Side-chain swaps in a minibinder against SsrA-binding protein

The target is SsrA-binding protein from Alphaproteobacteria.

Target sequence: MKIIAANKKATYDYNISLKLDAGIVLTGSEVKSLRNISPSIKESYIEEKDAELWLKNCFIKKYASSSDKDNDPTRSRKLLVNRKELNKILGSIRRDGFSVVPITMFFSTKGFVKLSIGLGKGKKKYDKREDQKSKDWNRNKQRLLKNN

Starting binder: SKEDAVFSAENEDYAVEIHRKYDPEDGSVNYDIAIGDKDGELGQRFYNISADTEEKQEKSEDFVKELLELVEDEESTLEQAEAAIESFIEKLAQ

Here is the predicted structure of the unmutated complex.
Amino acid sequence: MKIIAANKKATYDYNISLKLDAGIVLTGSEVKSLRNISPSIKESYIEEKDAELWLKNCFIKKYASSSDKDNDPTRSRKLLVNRKELNKILGSIRRDGFSVVPITMFFSTKGFVKLSIGLGKGKKKYDKREDQKSKDWNRNKQRLLKNN
Amino acid sequence: SKEDAVFSAENEDYAVEIHRKYDPEDGSVNYDIAIGDKDGELGQRFYNISADTEEKQEKSEDFVKELLELVEDEESTLEQAEAAIESFIEKLAQ
């Protein structure tokens, strides 16, 4: 596994309850580009349409004009998971208010590009605030317990 | 006694990587297939074979072996392999 790009903001903004690896449909130009140039996945997102998952707004710089059909660097790209994984994701999105977020893009052992995706809910401002307060309180407690 | 496994094959023009995933809860088997050309314009594609019965699992194991042999044939093409995968998936769904 070789990481191509990471969306570190995903785990900051979401409580991720499930992670799984998805296939991503790419043109040859896009695969060649990813071998040499890091993409941007920080602004990307995943949408469900007609019981399929799509990676949107993922910038992959054009490598070569070997095919004029594939000249949009932010085109929608189909994601593939198995049927059981898809049914679980669709159920969570439709009934439980979950979002699917891109986490990392990577090369498999045999050199295929894949995307790690996460099923999660957005963190509330209260939860983030409590996490920060707890860290600050623990730091202050540690200082008070030390004899300087 | 089903187990997860990884298979692969390639020729000069294209390659396939297959992950067999066993689900111990219901005994089903899934094959995640990655296929793509090495230097062509076709890129990469992914397919899934889902086998929830012993009959489908046997047919799928046979197909995976045939697919790996097809890919190792230097005269075979990515399009032929994809067509074989799509045809098998359609037959399995009947």

Every structure here is computed rather than measured, as is every gain, loss or lack of change.

What does D62→E do in the first helix of the starting binder?

Result: The swap is predicted to be tolerated. Neither acid makes lasting contact with the target, which probably explains why the added length matters little. The starting design remains the parent, the best design so far.

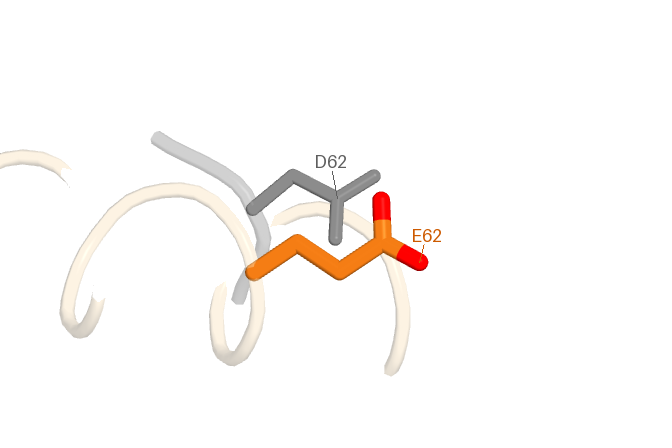
D62→E, with the old side chain gray and the new one orange; target residues, blue elsewhere, are too distant to appear. In every panel, a dashed line is a polar contact in that particular model; the discussion ignores those that don't recur across predictions.

How does the binder respond to S28→D/E41→S/Q44→W?

Result: A large loss is predicted, and the parent stays. In the parent, S28 hydrogen-bonds to target K84, E41 pairs its backbone with target G28, and Q44, on the fourth strand, hydrogen-bonds to the target backbone at I24, L26 and V113. Tryptophan may not fit that polar network, but the variant cannot be placed reliably and any of the swaps could contribute.

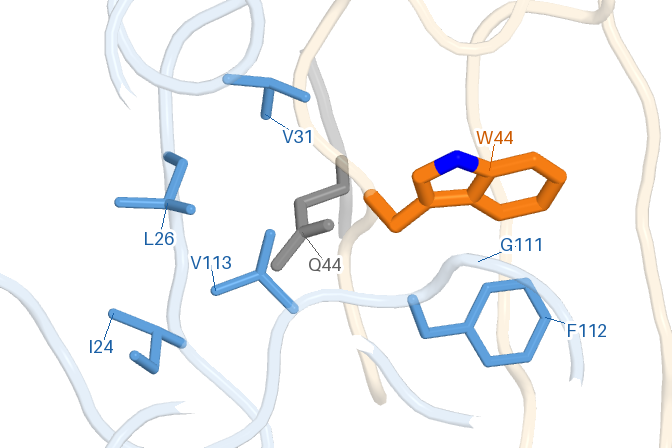
Q44→W beside target I24, L26, V31 and V113.

What happens with F46→E, on the binder's fourth strand?

Result: Predicted binding is essentially unchanged, so the parent keeps F46. The ring lies against target G23, I24, L80 and K114. Glutamate covers much the same surface and forms a salt bridge with that lysine, which may compensate for the missing ring.

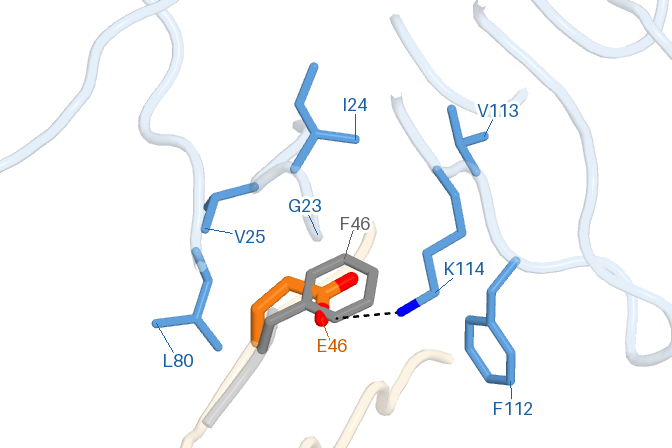
F46→E with target G23, I24, V25, L80 and K114.

What about a charge reversal, E17→K, on the second strand?

Result: This is predicted to be severely damaging and is dropped. Binder E17 hydrogen-bonds to target S108 and the K110 backbone while resting against K110 and F112. The variant has no dependable bound model, but lysine cannot accept hydrogen bonds as glutamate does, and target lysines may repel it.

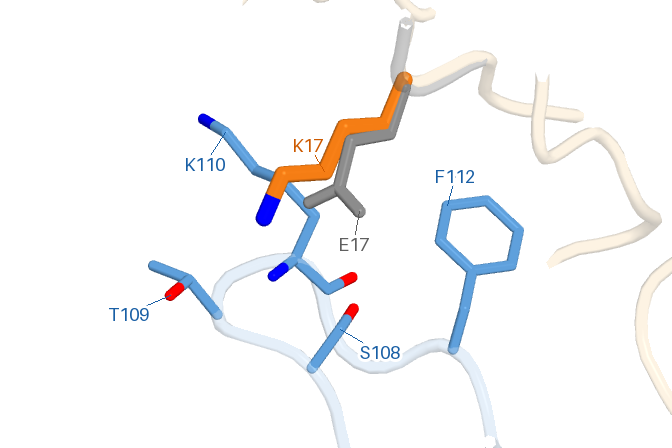
E17→K overlaid on the parent's pose, near target S108, K110 and F112.

How does D32→M, on the third strand, fare?

Result: It brings a large predicted gain and becomes the parent. Aspartate only grazes target N82, whereas methionine settles against target L80 and V81. A flexible nonpolar chain probably suits these hydrophobic residues better than a charge does. Binder E17 also gains a salt bridge, and H19 a hydrogen bond, to target K114.

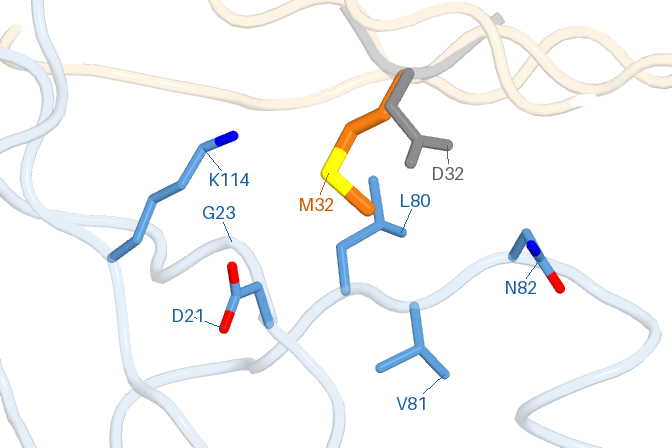
D32→M next to target L80, V81 and N82.

What follows from V16→D/A34→M, on the second and third strands?

Result: The pair is expected to reduce affinity sharply and is set aside. Binder position 16 stays at the fringe of the interface. M34 keeps alanine's contact with target F112 and also reaches K114, which loses its bonds to binder E17 and H19. Methionine may crowd that lysine, though aspartate, a poor strand former, could also be responsible.

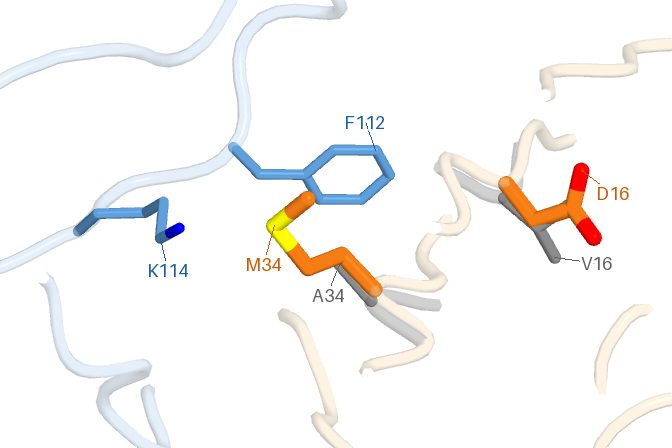
V16→D/A34→M with target F112 and K114.

What if M32→D is combined with the loop swap G43→P?

Result: Binding is predicted to weaken, so the parent stands. Binder D32 gives up the contacts with target L80 and V81 and sits near the similarly charged E85. P43 meets target T27, but neighbouring binder Q44 loses its backbone pairing with target L26. The bonds from binder E17 and H19 to target K114 also go, and new polar contacts with target K84 and K32 apparently do not compensate.

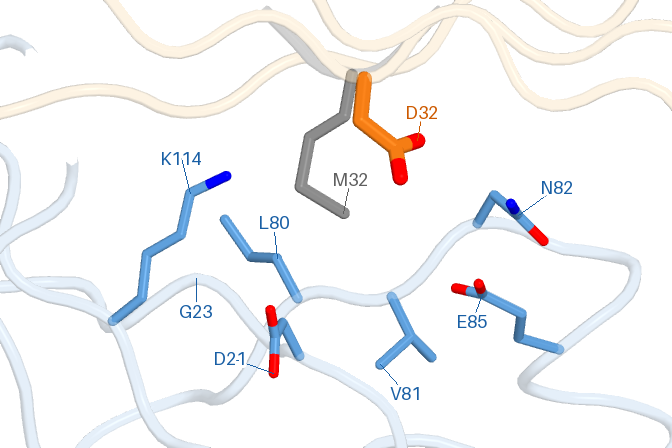
M32→D among target L80, V81, N82 and E85.

How does D26→E/Q44→M compare with the parent?

Result: It gives a large predicted loss and is not kept. Binder D26, in a loop, forms a salt bridge with target K84, and glutamate retains the necessary charge. Methionine cannot make glutamine's side-chain hydrogen bonds, so position 44 is the likelier cause, although no trustworthy bound structure is available to check this.

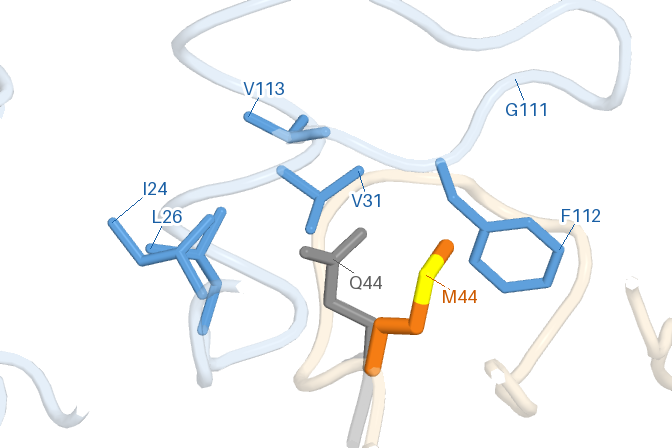
Q44→M superimposed on the parent's pose, with target I24, L26 and V113.

What comes of G40→D/S50→Y, in a loop and the fourth strand?

Result: The variant is predicted to be advantageous and is the new parent. Both old residues hardly reach the target. D40 now lies against target V31 and K32 and forms a salt bridge with R35, while Y50 rests on target R83 and K84. Binder N30 gains a hydrogen bond to the target's R83 backbone and binder E41 a salt bridge to target K32, though H19 loses its bond to target K114. Either swap, or both, may supply the benefit.

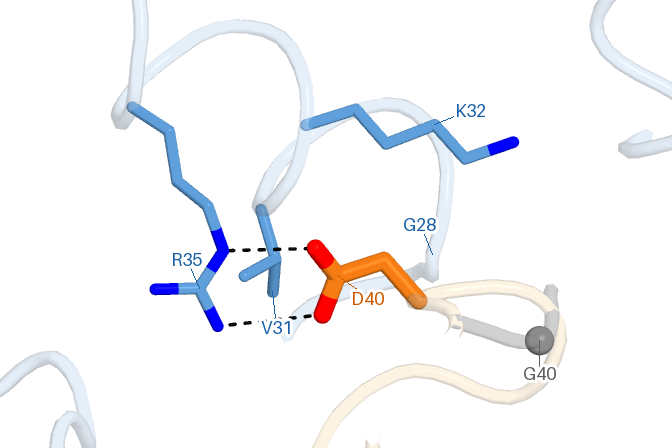
G40→D near target V31, K32 and R35, with the old binder laid onto the new pose.

What is the effect of S28→A/I35→Y, both on the third strand?

Result: Predicted affinity falls steeply, and the parent is retained. Binder position 28 loses a faint contact with target K84, and position 35 only brushes target F112 before and after. Binder N30 loses its hydrogen bond and F46 its contact with target K114, but these modest changes do not readily explain so large an effect.

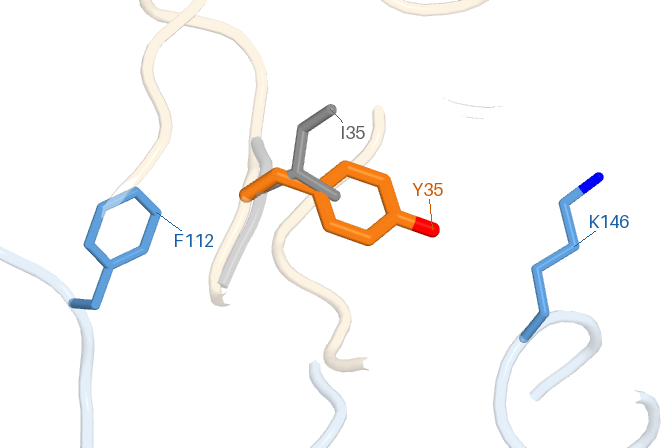
I35→Y near target F112 and K146, with the old binder laid onto the new pose.

Where does M32→D/I35→L/Y50→Q lead?

Result: It is predicted to weaken binding greatly and is discarded. Binder D32 again trades hydrophobic contact for a place near target E85. Q50 only skims target R83, losing tyrosine's broader contact, while L35 stays peripheral. Losses at positions 32 and 50 plausibly add up.

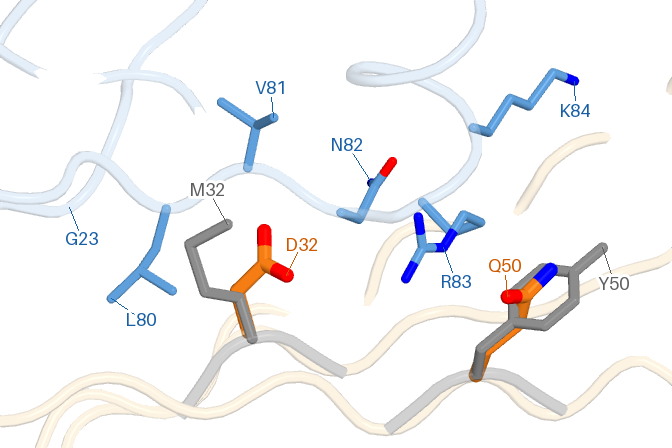
M32→D and Y50→Q with target L80, V81, R83 and K84.

What does H19→D/L42→E/R45→Q do?

Result: This variant is expected to enhance affinity and takes over as parent. On the second strand, D19 forms a salt bridge with target K114, which histidine scarcely reaches. Q45 sits more closely against target V25 than arginine does, and loop position 42 remains marginal. All three swaps make the binder more negative, which may suit this basic surface, but their contributions cannot be separated.

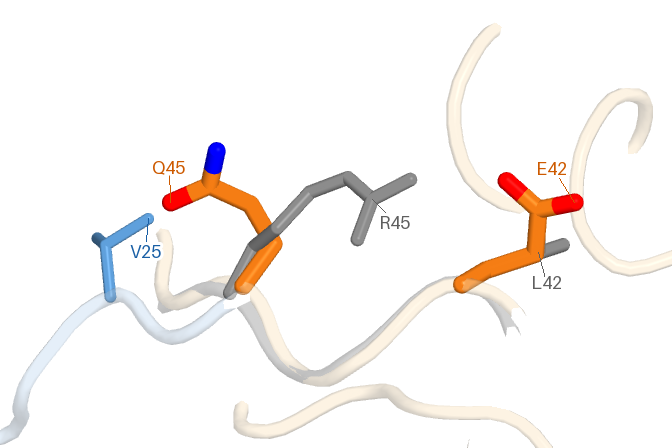
L42→E and R45→Q with target V25.

How does Q44→F fare on its own?

Result: The predicted loss is large, so Q44 stays. Glutamine fits against target L26, V31 and V113 while hydrogen-bonding to the nearby backbone. Phenylalanine yields no convincing bound arrangement, suggesting that hydrophobic bulk cannot replace the amide's shape and bonding.

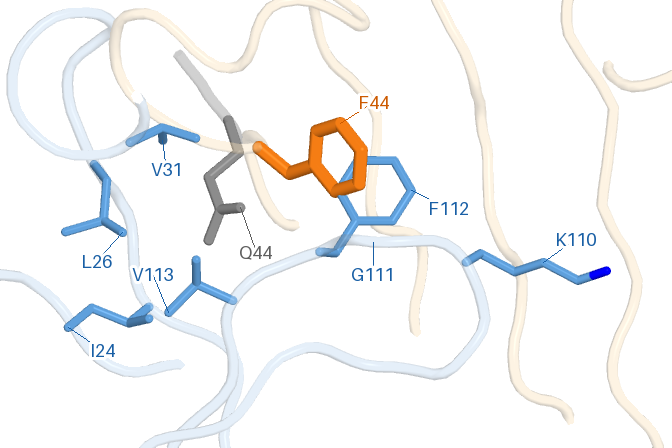
Q44→F overlaid on the parent's pose, among target I24, L26, V31 and V113.

What happens with D19→M/N30→Y/D40→S?

Result: The combination is predicted to be highly damaging and is left behind. It removes the acids that pair with target K114 and R35, and puts a large ring where binder N30 touches target N82 and bonds to the R83 backbone. The variant's placement is uncertain, so it is unclear which change matters most.

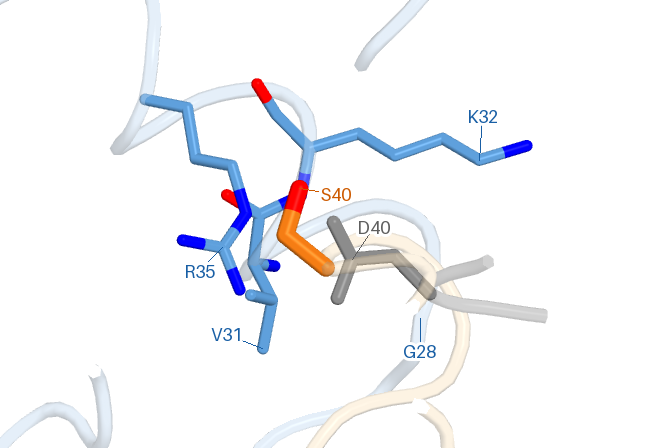
D40→S superimposed on the parent's pose, near target V31, K32 and R35.

And with D19→Y/A34→G/D40→I?

Result: Affinity is expected to drop, leaving the parent in place. Y19 still touches target K114 and I40 lies against target G28 and K32, but neither can form a salt bridge. Binder E17 also loses its bridge to target K114, and G34 gives up most of the contact with target F112. Packing alone seems a poor substitute for charge pairing, though the glycine may share the blame.

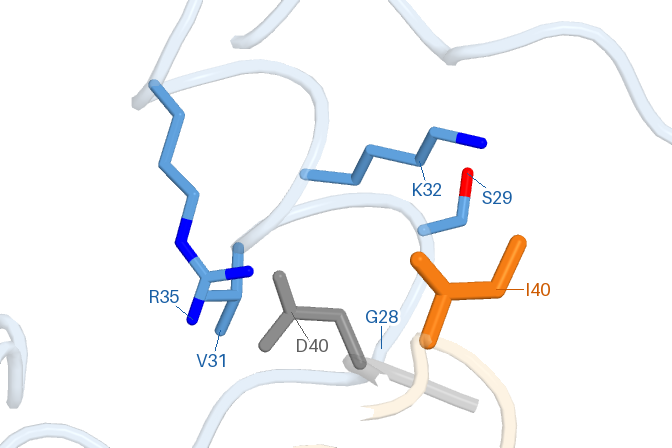
D40→I with target G28, K32 and R35.

What does Q44→I/Y50→R do on the fourth strand?

Result: Binding is predicted to be much weaker, and neither swap is kept. Isoleucine lacks glutamine's amide, and arginine puts a positive charge where tyrosine meets target R83 and K84. Both could hurt, but without a reliable bound model this remains an inference.

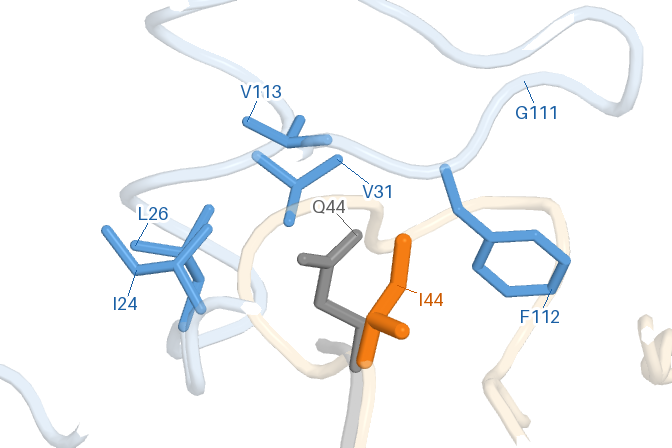
Q44→I overlaid on the parent's pose, beside target I24, L26, V31 and V113.

The best design overall carries H19→D/D32→M/G40→D/L42→E/R45→Q/S50→Y. Its interface is modelled with confidence, and it shows a large predicted gain over the start.

Final binder: SKEDAVFSAENEDYAVEIDRKYDPEDGSVNYMIAIGDKDDEEGQQFYNIYADTEEKQEKSEDFVKELLELVEDEESTLEQAEAAIESFIEKLAQ

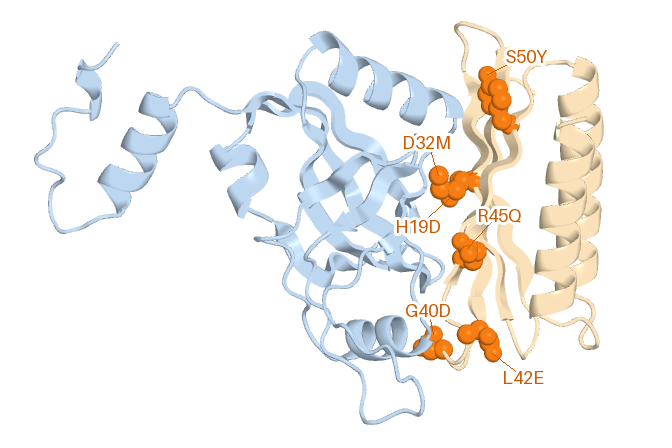
The final complex, with the target pale blue, the binder pale orange and the changed side chains as orange spheres.

For this target, the predictions favor a binder with glutamine at 44 to hydrogen-bond to the target backbone, glutamate at 17 to engage target S108, K110 and K114, and methionine at 32 to cover target L80 and V81. Single swaps support each of these choices. Combined swaps also point to acids at binder positions 19 and 40, facing target K114 and R35, and to tyrosine at 50 against target R83 and K84. More tentatively, they support keeping binder N30 and a small alanine at 34. Position 46 accepts either phenylalanine or glutamate.

The predictions argue against a positive charge at binder position 17, an acid at 32, and hydrophobic or aromatic replacements for Q44. Negative charge appears useful where it meets a target lysine or arginine, while the hydrophobic patch facing position 32 is better served by a nonpolar side chain.